# Nanobody mutations against a DUF86 domain-containing protein

Target, a DUF86 domain-containing protein from Coriobacteriia: MNEKEADAIAQIAMYCEKIKRAQEKFFPTKDLFNEEALYRDGCAFYVQQIGEHVNDLSEGFIAAHAEIPWHQIRGFRNVIAHAYGNVDAEILWETITEDIPRLAEFCIHLQDERL

Starting nanobody, numbered sequentially along the chain: QVQLQESGGGLEQAGDSLRLSCAASGLTFSIGSMGWFRQAPGKEREFVAYIRRLFGDTYYTNSVKGRFTISRDNAKNTVYLQMNSLKPEDTAVYYCARIRNPDGIDSPENYDYWGQGTQVTVSS

Structure prediction before any mutation:
């Protein structure tokens, strides 16, 4: 993993951590997520940033780590949104509760393996 | 305005195979994590299979494990149910649905959008 890729992984891990802290701060209930725009829009921004940093990963890196769906994660940069600019709260909620923790574990594990 | 449409149902013999499709239509619908349910005459709607949107993890009710395979094609916004080794007890109307609350993937009340259903009939 080159320096550009290592930095991208560190950035992705950082945004995963920001989502985790937001979840802890708001005592992650779906009702609060639906009612609190700053919580929802903040998490949407972090998810979008995760998607942007995938652009710094080479195709070789992506092929070597295919257990993570990097091409689909890159789609996060377009924000999970419906027409009229609204975020799809259902997809975002599943992403931050079910998917982001797995991505975070991978990134941390990969950083630890670099020694 | 978002619609789910099942297709591919029909009459089959026991031991045959059938592939169901569930296509999403609508201007802004992103196909999410999806489940298949079935309802036999006089019975409640029961969970069959589920597939996650991002990582693609799959889950099955015990009676279909090893015979049915759920898959997805993100380019087509379509989810499939490949049904092999069909049995008469698989006879039902099959529905696809999009998850709303992933804390209970086997509970119909946790799904927001439902298709109209496609009939599968398996004769002995």

All structures and changes in binding described here come from computation, not experiment.

Mutant 1. R52K alters a CDR2 arginine that packs against target E98 and forms a salt bridge with it, while lying near the like charge of target R102. Predicted binding is unchanged, and the starting design is retained. K52 keeps the salt bridge without the packing or the close approach to R102, and binder R100 gains a backbone hydrogen bond to target K30. Either basic side chain appears able to serve here.

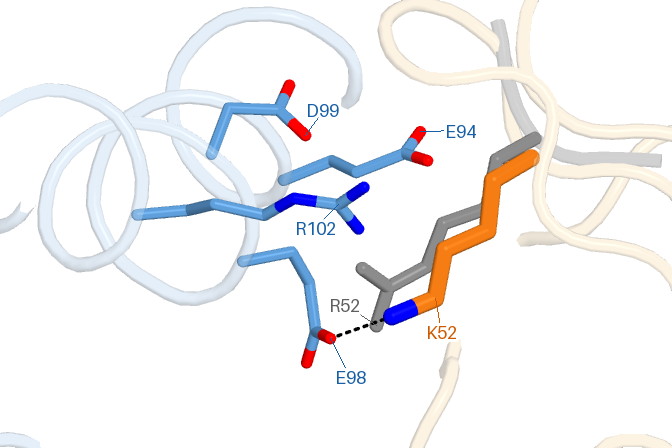
R52K is shown with target E94, E98, D99 and R102, with the old side chain gray, the new one orange and target residues blue. The close-ups each come from a single predicted structure, whose polar contacts are dashed; only those that persist from model to model count as bonds in the text.

Mutant 2. F29I/D57I replaces a CDR1 phenylalanine that grazes target H82 and a CDR2 aspartate that forms a salt bridge with target R102. The predicted effect is strongly negative, and the mutant is dropped. It cannot be placed reliably on the target. Loss of the salt bridge is a plausible cause, but the two mutations are not separated.

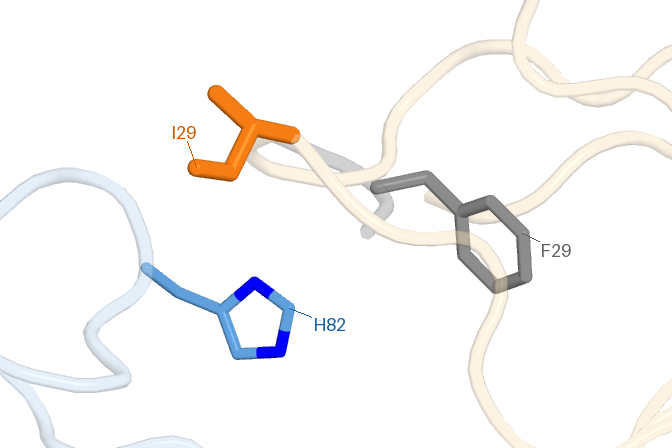
F29I is shown near target H82, with the mutant laid onto the earlier design's pose.

Mutant 3. F55I changes the CDR2 ring that packs against target I68, P69, D99 and R102. The mutant is predicted to bind far more weakly than the starting design, and no dependable complex emerges. Isoleucine is also hydrophobic, but its shorter, branched shape probably cannot replace a flat ring lying against proline and arginine.

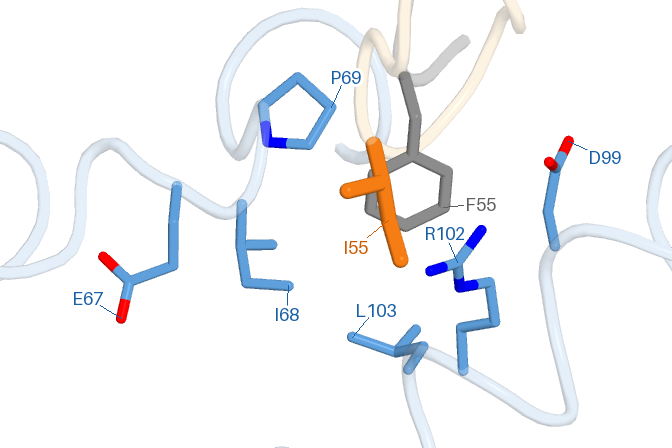
F55I is shown among target I68, P69, D99, R102 and L103.

Mutant 4. D112G removes a CDR3 carboxylate that sits close to another, on target E90. Predicted binding is improved, and this becomes the best design so far, on which the following mutants are built. G112 makes no lasting contact itself, but binder R98 now packs against target I91, and binder R100 against target E90. Relief of charge repulsion probably lets the loop settle closer, and glycine's flexibility may help.

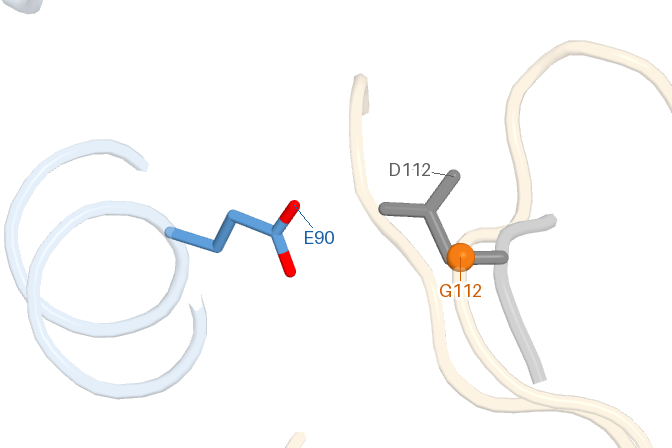
D112G is shown with target E90.

Mutant 5. L54F enlarges a CDR2 leucine that rests against target P69, I73, F76 and D99. Predicted affinity is lower, so leucine stays. F54 touches target Q72 in place of I73, and binder R53 loses a salt bridge with target D99. The ring may be too bulky to sit as leucine does, displacing the neighbouring residue as well.

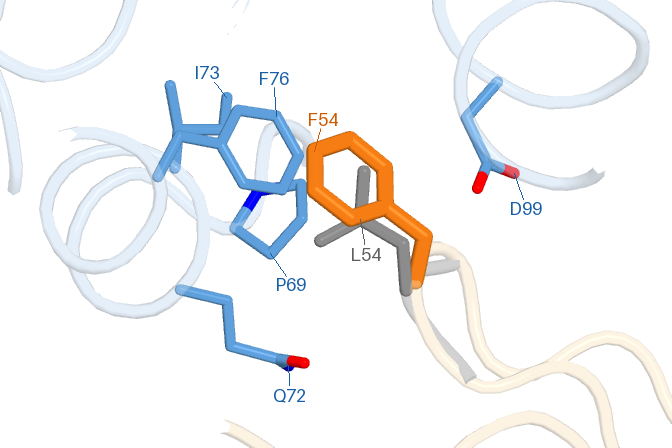
L54F is shown among target P69, Q72, I73, F76 and D99.

Mutant 6. R52L replaces an arginine that, in the best design so far, forms salt bridges with target E98 and D99. It also packs on E98, hydrogen-bonds to its backbone and lies near target R102. The mutation is predicted to weaken binding greatly and is discarded. The model finds no convincing binding position. Since lysine was tolerated, the likely requirement is a positive charge facing these acidic residues.

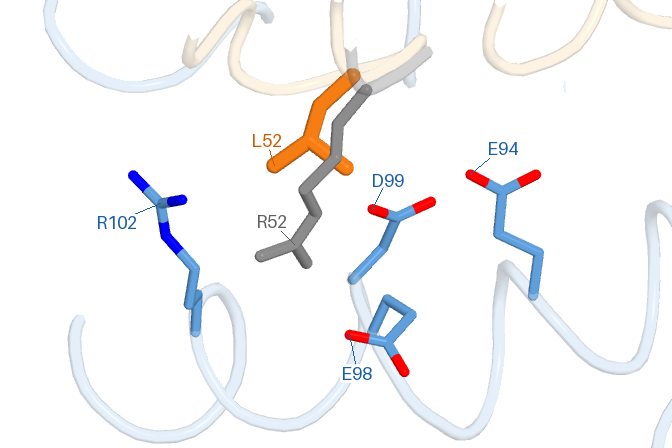
R52L is shown with target E94, E98, D99 and R102.

Mutant 7. T28V/L54E alters both CDR1 and CDR2. Binder T28 packs against target H82, makes a backbone hydrogen bond to it and hydrogen-bonds to target D88, while binder L54 lies on the largely hydrophobic patch around target I73 and F76. Predicted binding is sharply reduced, and neither mutation is kept. The mutant's placement is uncertain. A carboxylate on that patch, beside target D99, is probably costly, though the missing threonine hydroxyl could contribute.

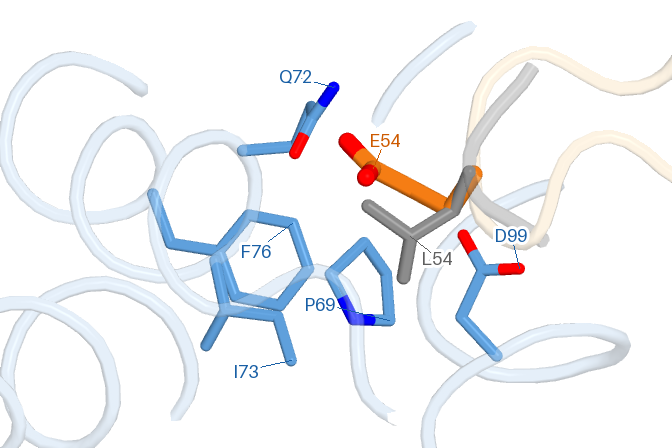
L54E is shown among target P69, Q72, I73, F76 and D99.

Mutant 8. F55Y adds a hydroxyl to the binder ring that contacts target I68, P69, D99 and R102. The predicted effect is negative, and phenylalanine is retained. Y55 hydrogen-bonds to the backbone of target D99 and L103 but no longer packs on I68. Keeping the ring seems to preserve most of the fit, yet the new bonds may not repay the lost packing and the cost of burying a polar group.

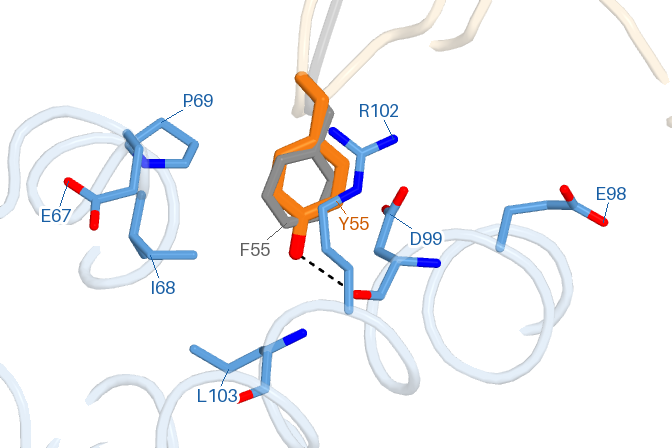
F55Y is shown with target I68, P69, D99, R102 and L103.

Mutant 9. F29Q replaces a CDR1 ring that, in the best design so far, packs against target G75, F76, V79 and I91. Predicted affinity is about the same, and the mutation is not adopted. Q29 hydrogen-bonds to the backbone of target V79 and packs on V79 and D88. The polar contact may offset the lost hydrophobic ones, so a ring does not seem essential here.

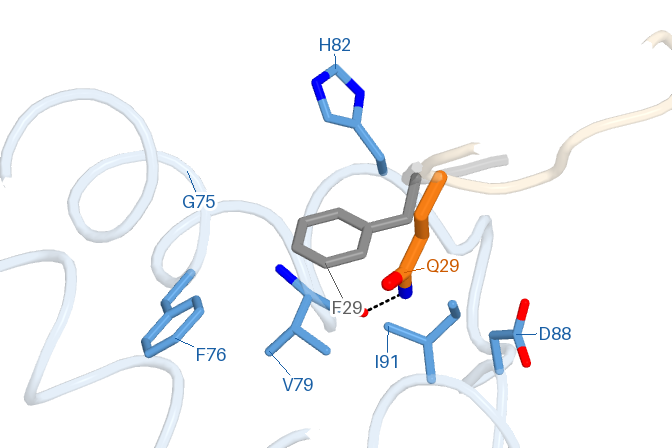
F29Q is shown among target G75, F76, V79, D88 and I91.

Mutant 10. T28S/S33P changes two CDR1 residues: T28, which contacts target H82 and D88, and S33, which hydrogen-bonds to target E94. The pair is predicted to weaken binding substantially and is set aside. S28 has no stable contact, P33 only packs against E94, and binder N74 loses a hydrogen bond to target Q72. Proline cannot donate a hydrogen bond and may distort the loop, but its share of the loss is unknown.

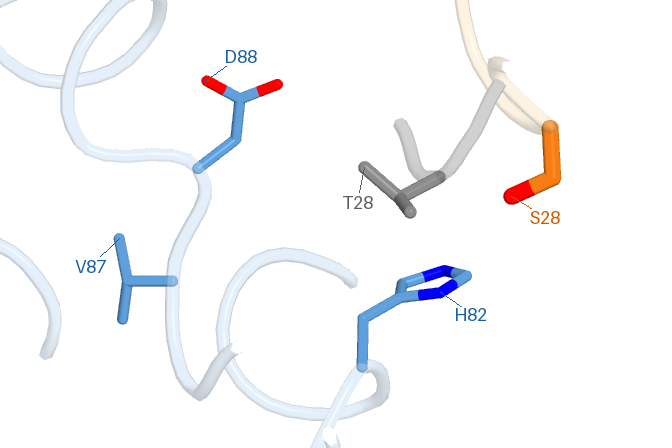
T28S is shown near target H82, V87 and D88.

Mutant 11. P108A affects a CDR3 proline that makes no persistent contact with the target. The predicted effect is neutral, and the best design so far stands. A108 also stays clear of the target, and the loop apparently does not depend on proline's rigidity at this point.

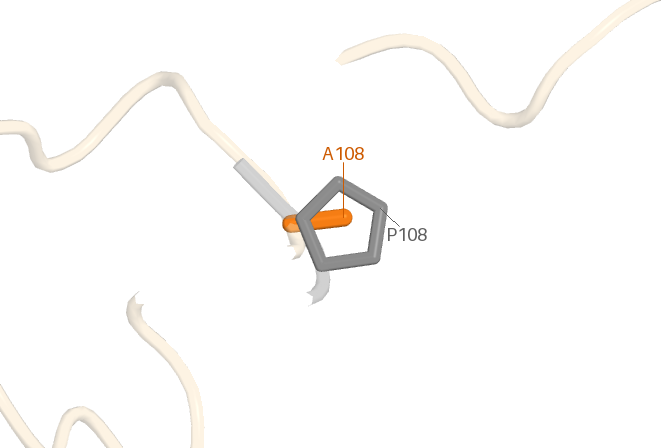
P108A is shown, with no target residue close enough to be drawn.

Mutant 12. T28N/L54D replaces the binder threonine beside target H82 and D88 and the leucine against target P69, I73, F76 and D99. Predicted affinity is much lower, and the mutant is dropped. N28 only brushes H82, while D54 packs on target Q72 and sits near the like charge of D99. Binder F29 loses its packing on target I91, and binder R52 and R53 lose salt bridges to target E98 and D99, respectively. Repulsion at position 54 could unseat CDR2, although neither mutation is isolated.

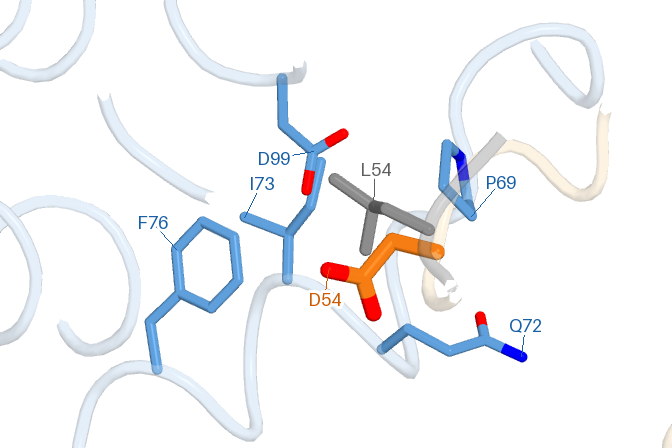
L54D is shown among target P69, Q72, I73, F76 and D99.

Mutant 13. F55E puts a carboxylate in place of the binder ring that lies on target I68, P69, D99 and R102. Predicted binding is greatly reduced, with no trustworthy arrangement of the two proteins, so F55 stays. Glutamate could in principle pair with R102, but it lacks the ring's nonpolar face and would lie near D99. All the substitutions tried here point to a preference for a plain aromatic ring.

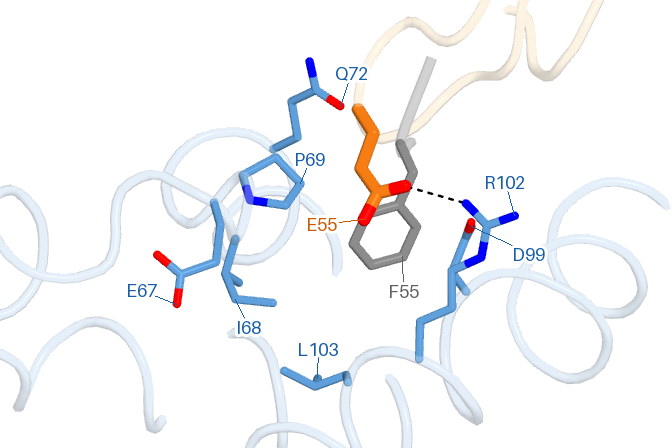
F55E is shown with target I68, P69, D99, R102 and L103.

Mutant 14. T28I changes only the CDR1 threonine that hydrogen-bonds to target H82 and D88. Predicted binding is essentially unchanged, and the mutation is not carried forward. I28 loses those bonds and just skims target H82 and N86. The threonine's contacts therefore seem dispensable, which suggests that the losses in mutants 7, 10 and 12 owe more to the mutations at positions 54 and 33.

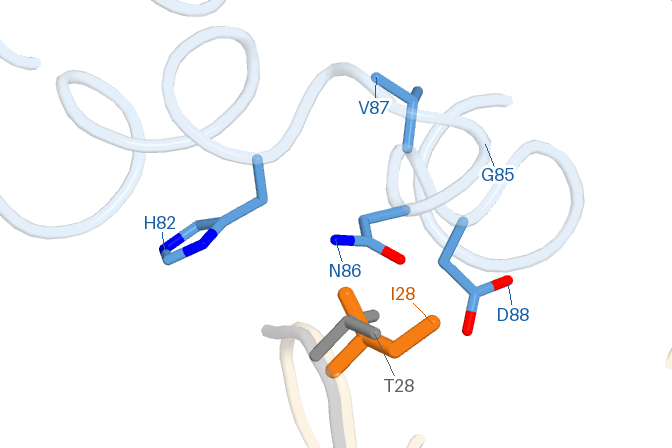
T28I is shown near target H82, N86 and D88.

Mutant 15. D57F substitutes a ring for the CDR2 aspartate that pairs with target R102. This mutant is predicted to bind much more weakly and is discarded. No well-defined complex is obtained. Although aromatic rings can stack on arginine, this position appears to need the charge pair, or at least a small polar side chain.

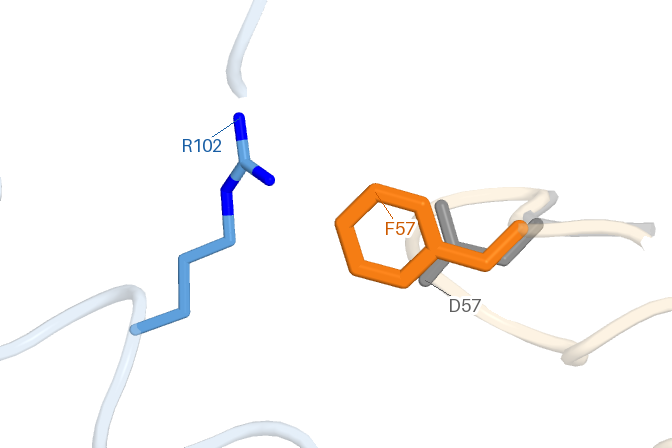
D57F is shown with target R102.

Mutant 16. S30T/D57V combines a change to a CDR1 serine in slight contact with target I91 and another replacement of the aspartate facing target R102. The predicted effect is large and negative, so neither is kept. How the mutant would sit on the target is unresolved. S30T is not tested alone, but the result matches the other hydrophobic substitutions at position 57, all of which remove the salt bridge.

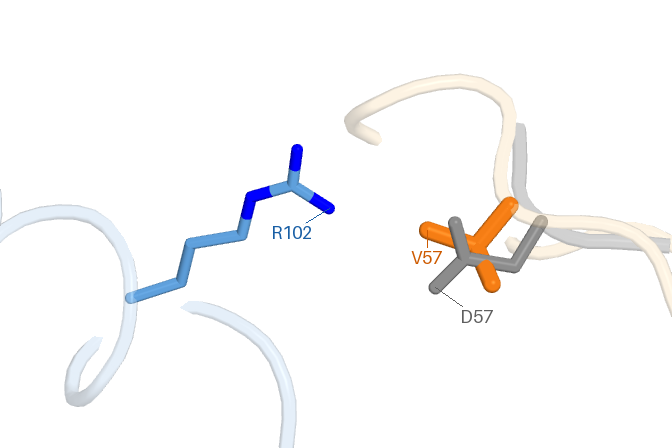
D57V is shown with target R102.

Mutant 17. L54K introduces a positive charge where the binder's leucine meets target P69, I73, F76 and D99. The mutation is predicted to weaken binding severely and is dropped. The modelling yields no credible docking position. Even with D99 nearby as a possible partner, lysine fares poorly, as did the mutants with acidic residues here. The patch probably disfavors charge of either sign.

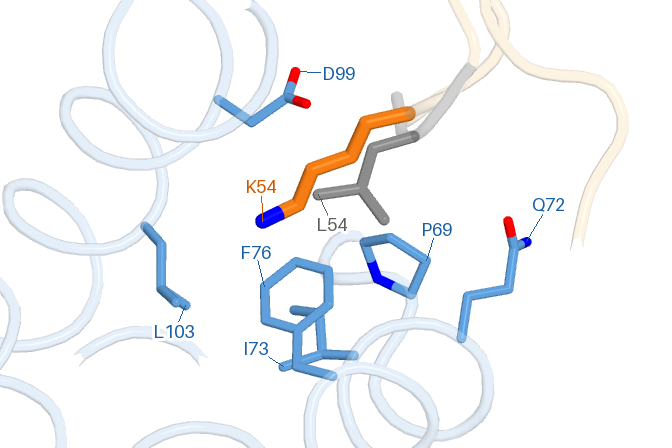
L54K is shown among target P69, I73, F76 and D99, with the mutant laid onto the earlier design's pose.

Mutant 18. R52H exchanges the binder arginine that bridges to target E98 and D99 for histidine. Predicted affinity is far lower, and arginine is retained. The binding geometry cannot be assigned with confidence. Histidine is shorter and mostly uncharged at neutral pH, so it presumably lacks the reach and charge that arginine and lysine share.

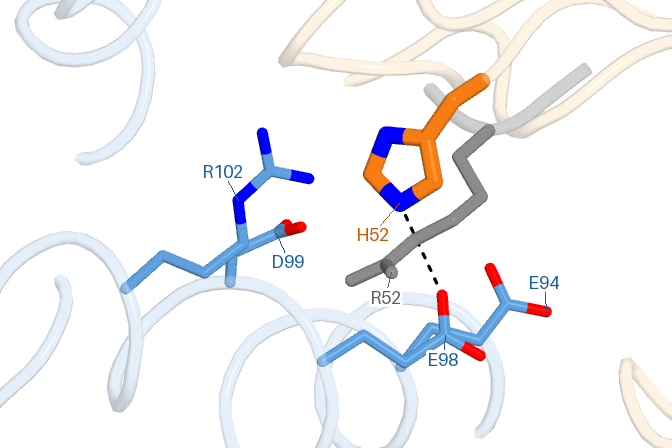
R52H is shown with target E94, E98, D99 and R102.

Mutant 19. F29Y/Y50H alters the CDR1 ring that packs on target G75, F76, V79 and I91, together with a CDR2 tyrosine that lightly touches target E94. The mutant is predicted to bind more tightly and becomes the best design so far. Y29 hydrogen-bonds to the backbone of target G75 and packs on N78, V79 and I91. H50 has no consistent contact, while binder P102 gains packing on target E94. Tyrosine may help by combining ring packing with a polar anchor, and the smaller histidine may make room for CDR3, but the credit cannot be divided.

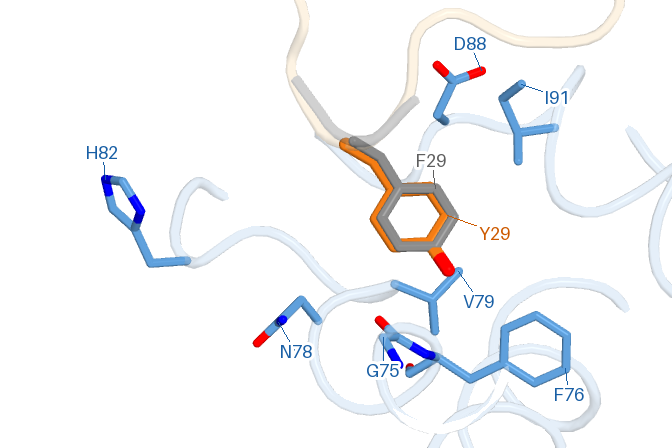
F29Y is shown among target G75, F76, N78, V79 and I91.

The best design overall carries F29Y/Y50H/D112G. It is predicted to bind far more tightly than the starting nanobody, with moderate confidence in the modelled interface.

Final sequence: QVQLQESGGGLEQAGDSLRLSCAASGLTYSIGSMGWFRQAPGKEREFVAHIRRLFGDTYYTNSVKGRFTISRDNAKNTVYLQMNSLKPEDTAVYYCARIRNPDGIDSPENYGYWGQGTQVTVSS

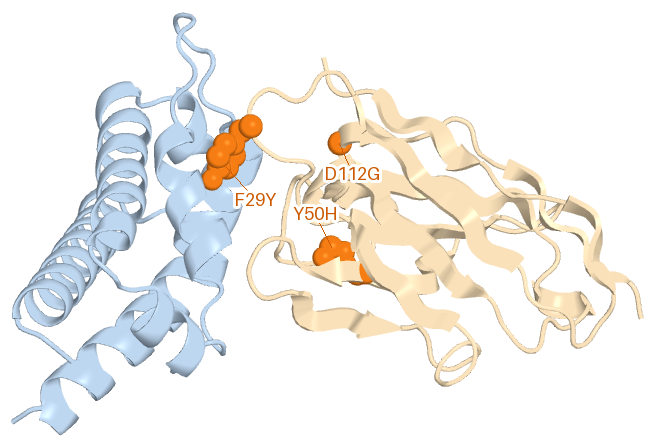
The whole final complex is shown with the target pale blue, the binder pale orange and the side chains that differ from the start as orange spheres.

For this target, the predictions favor a CDR2 with closely matched shape and charge. Binder L54 suits the patch around target P69, I73 and F76, and binder F55 suits the surface formed by target I68, P69, D99 and R102. Position 52 prefers a long basic side chain facing the target's acidic E94, E98 and D99, and in the final model it pairs with E94. Position 57 prefers aspartate, opposite target R102. Binder S33 hydrogen-bonds to target E94, and binder R53 and R98 form salt bridges with target D99 and D88, respectively, though none of these three is tested alone.

There is more freedom at binder positions 28 and 108, and at position 29, where the favored design has a tyrosine that both packs and reaches the target backbone. The predictions argue against charge or extra bulk at position 54, replacing the phenylalanine at 55, neutral residues at 52, hydrophobic residues at 57, and an acidic side chain at 112 beside target E90.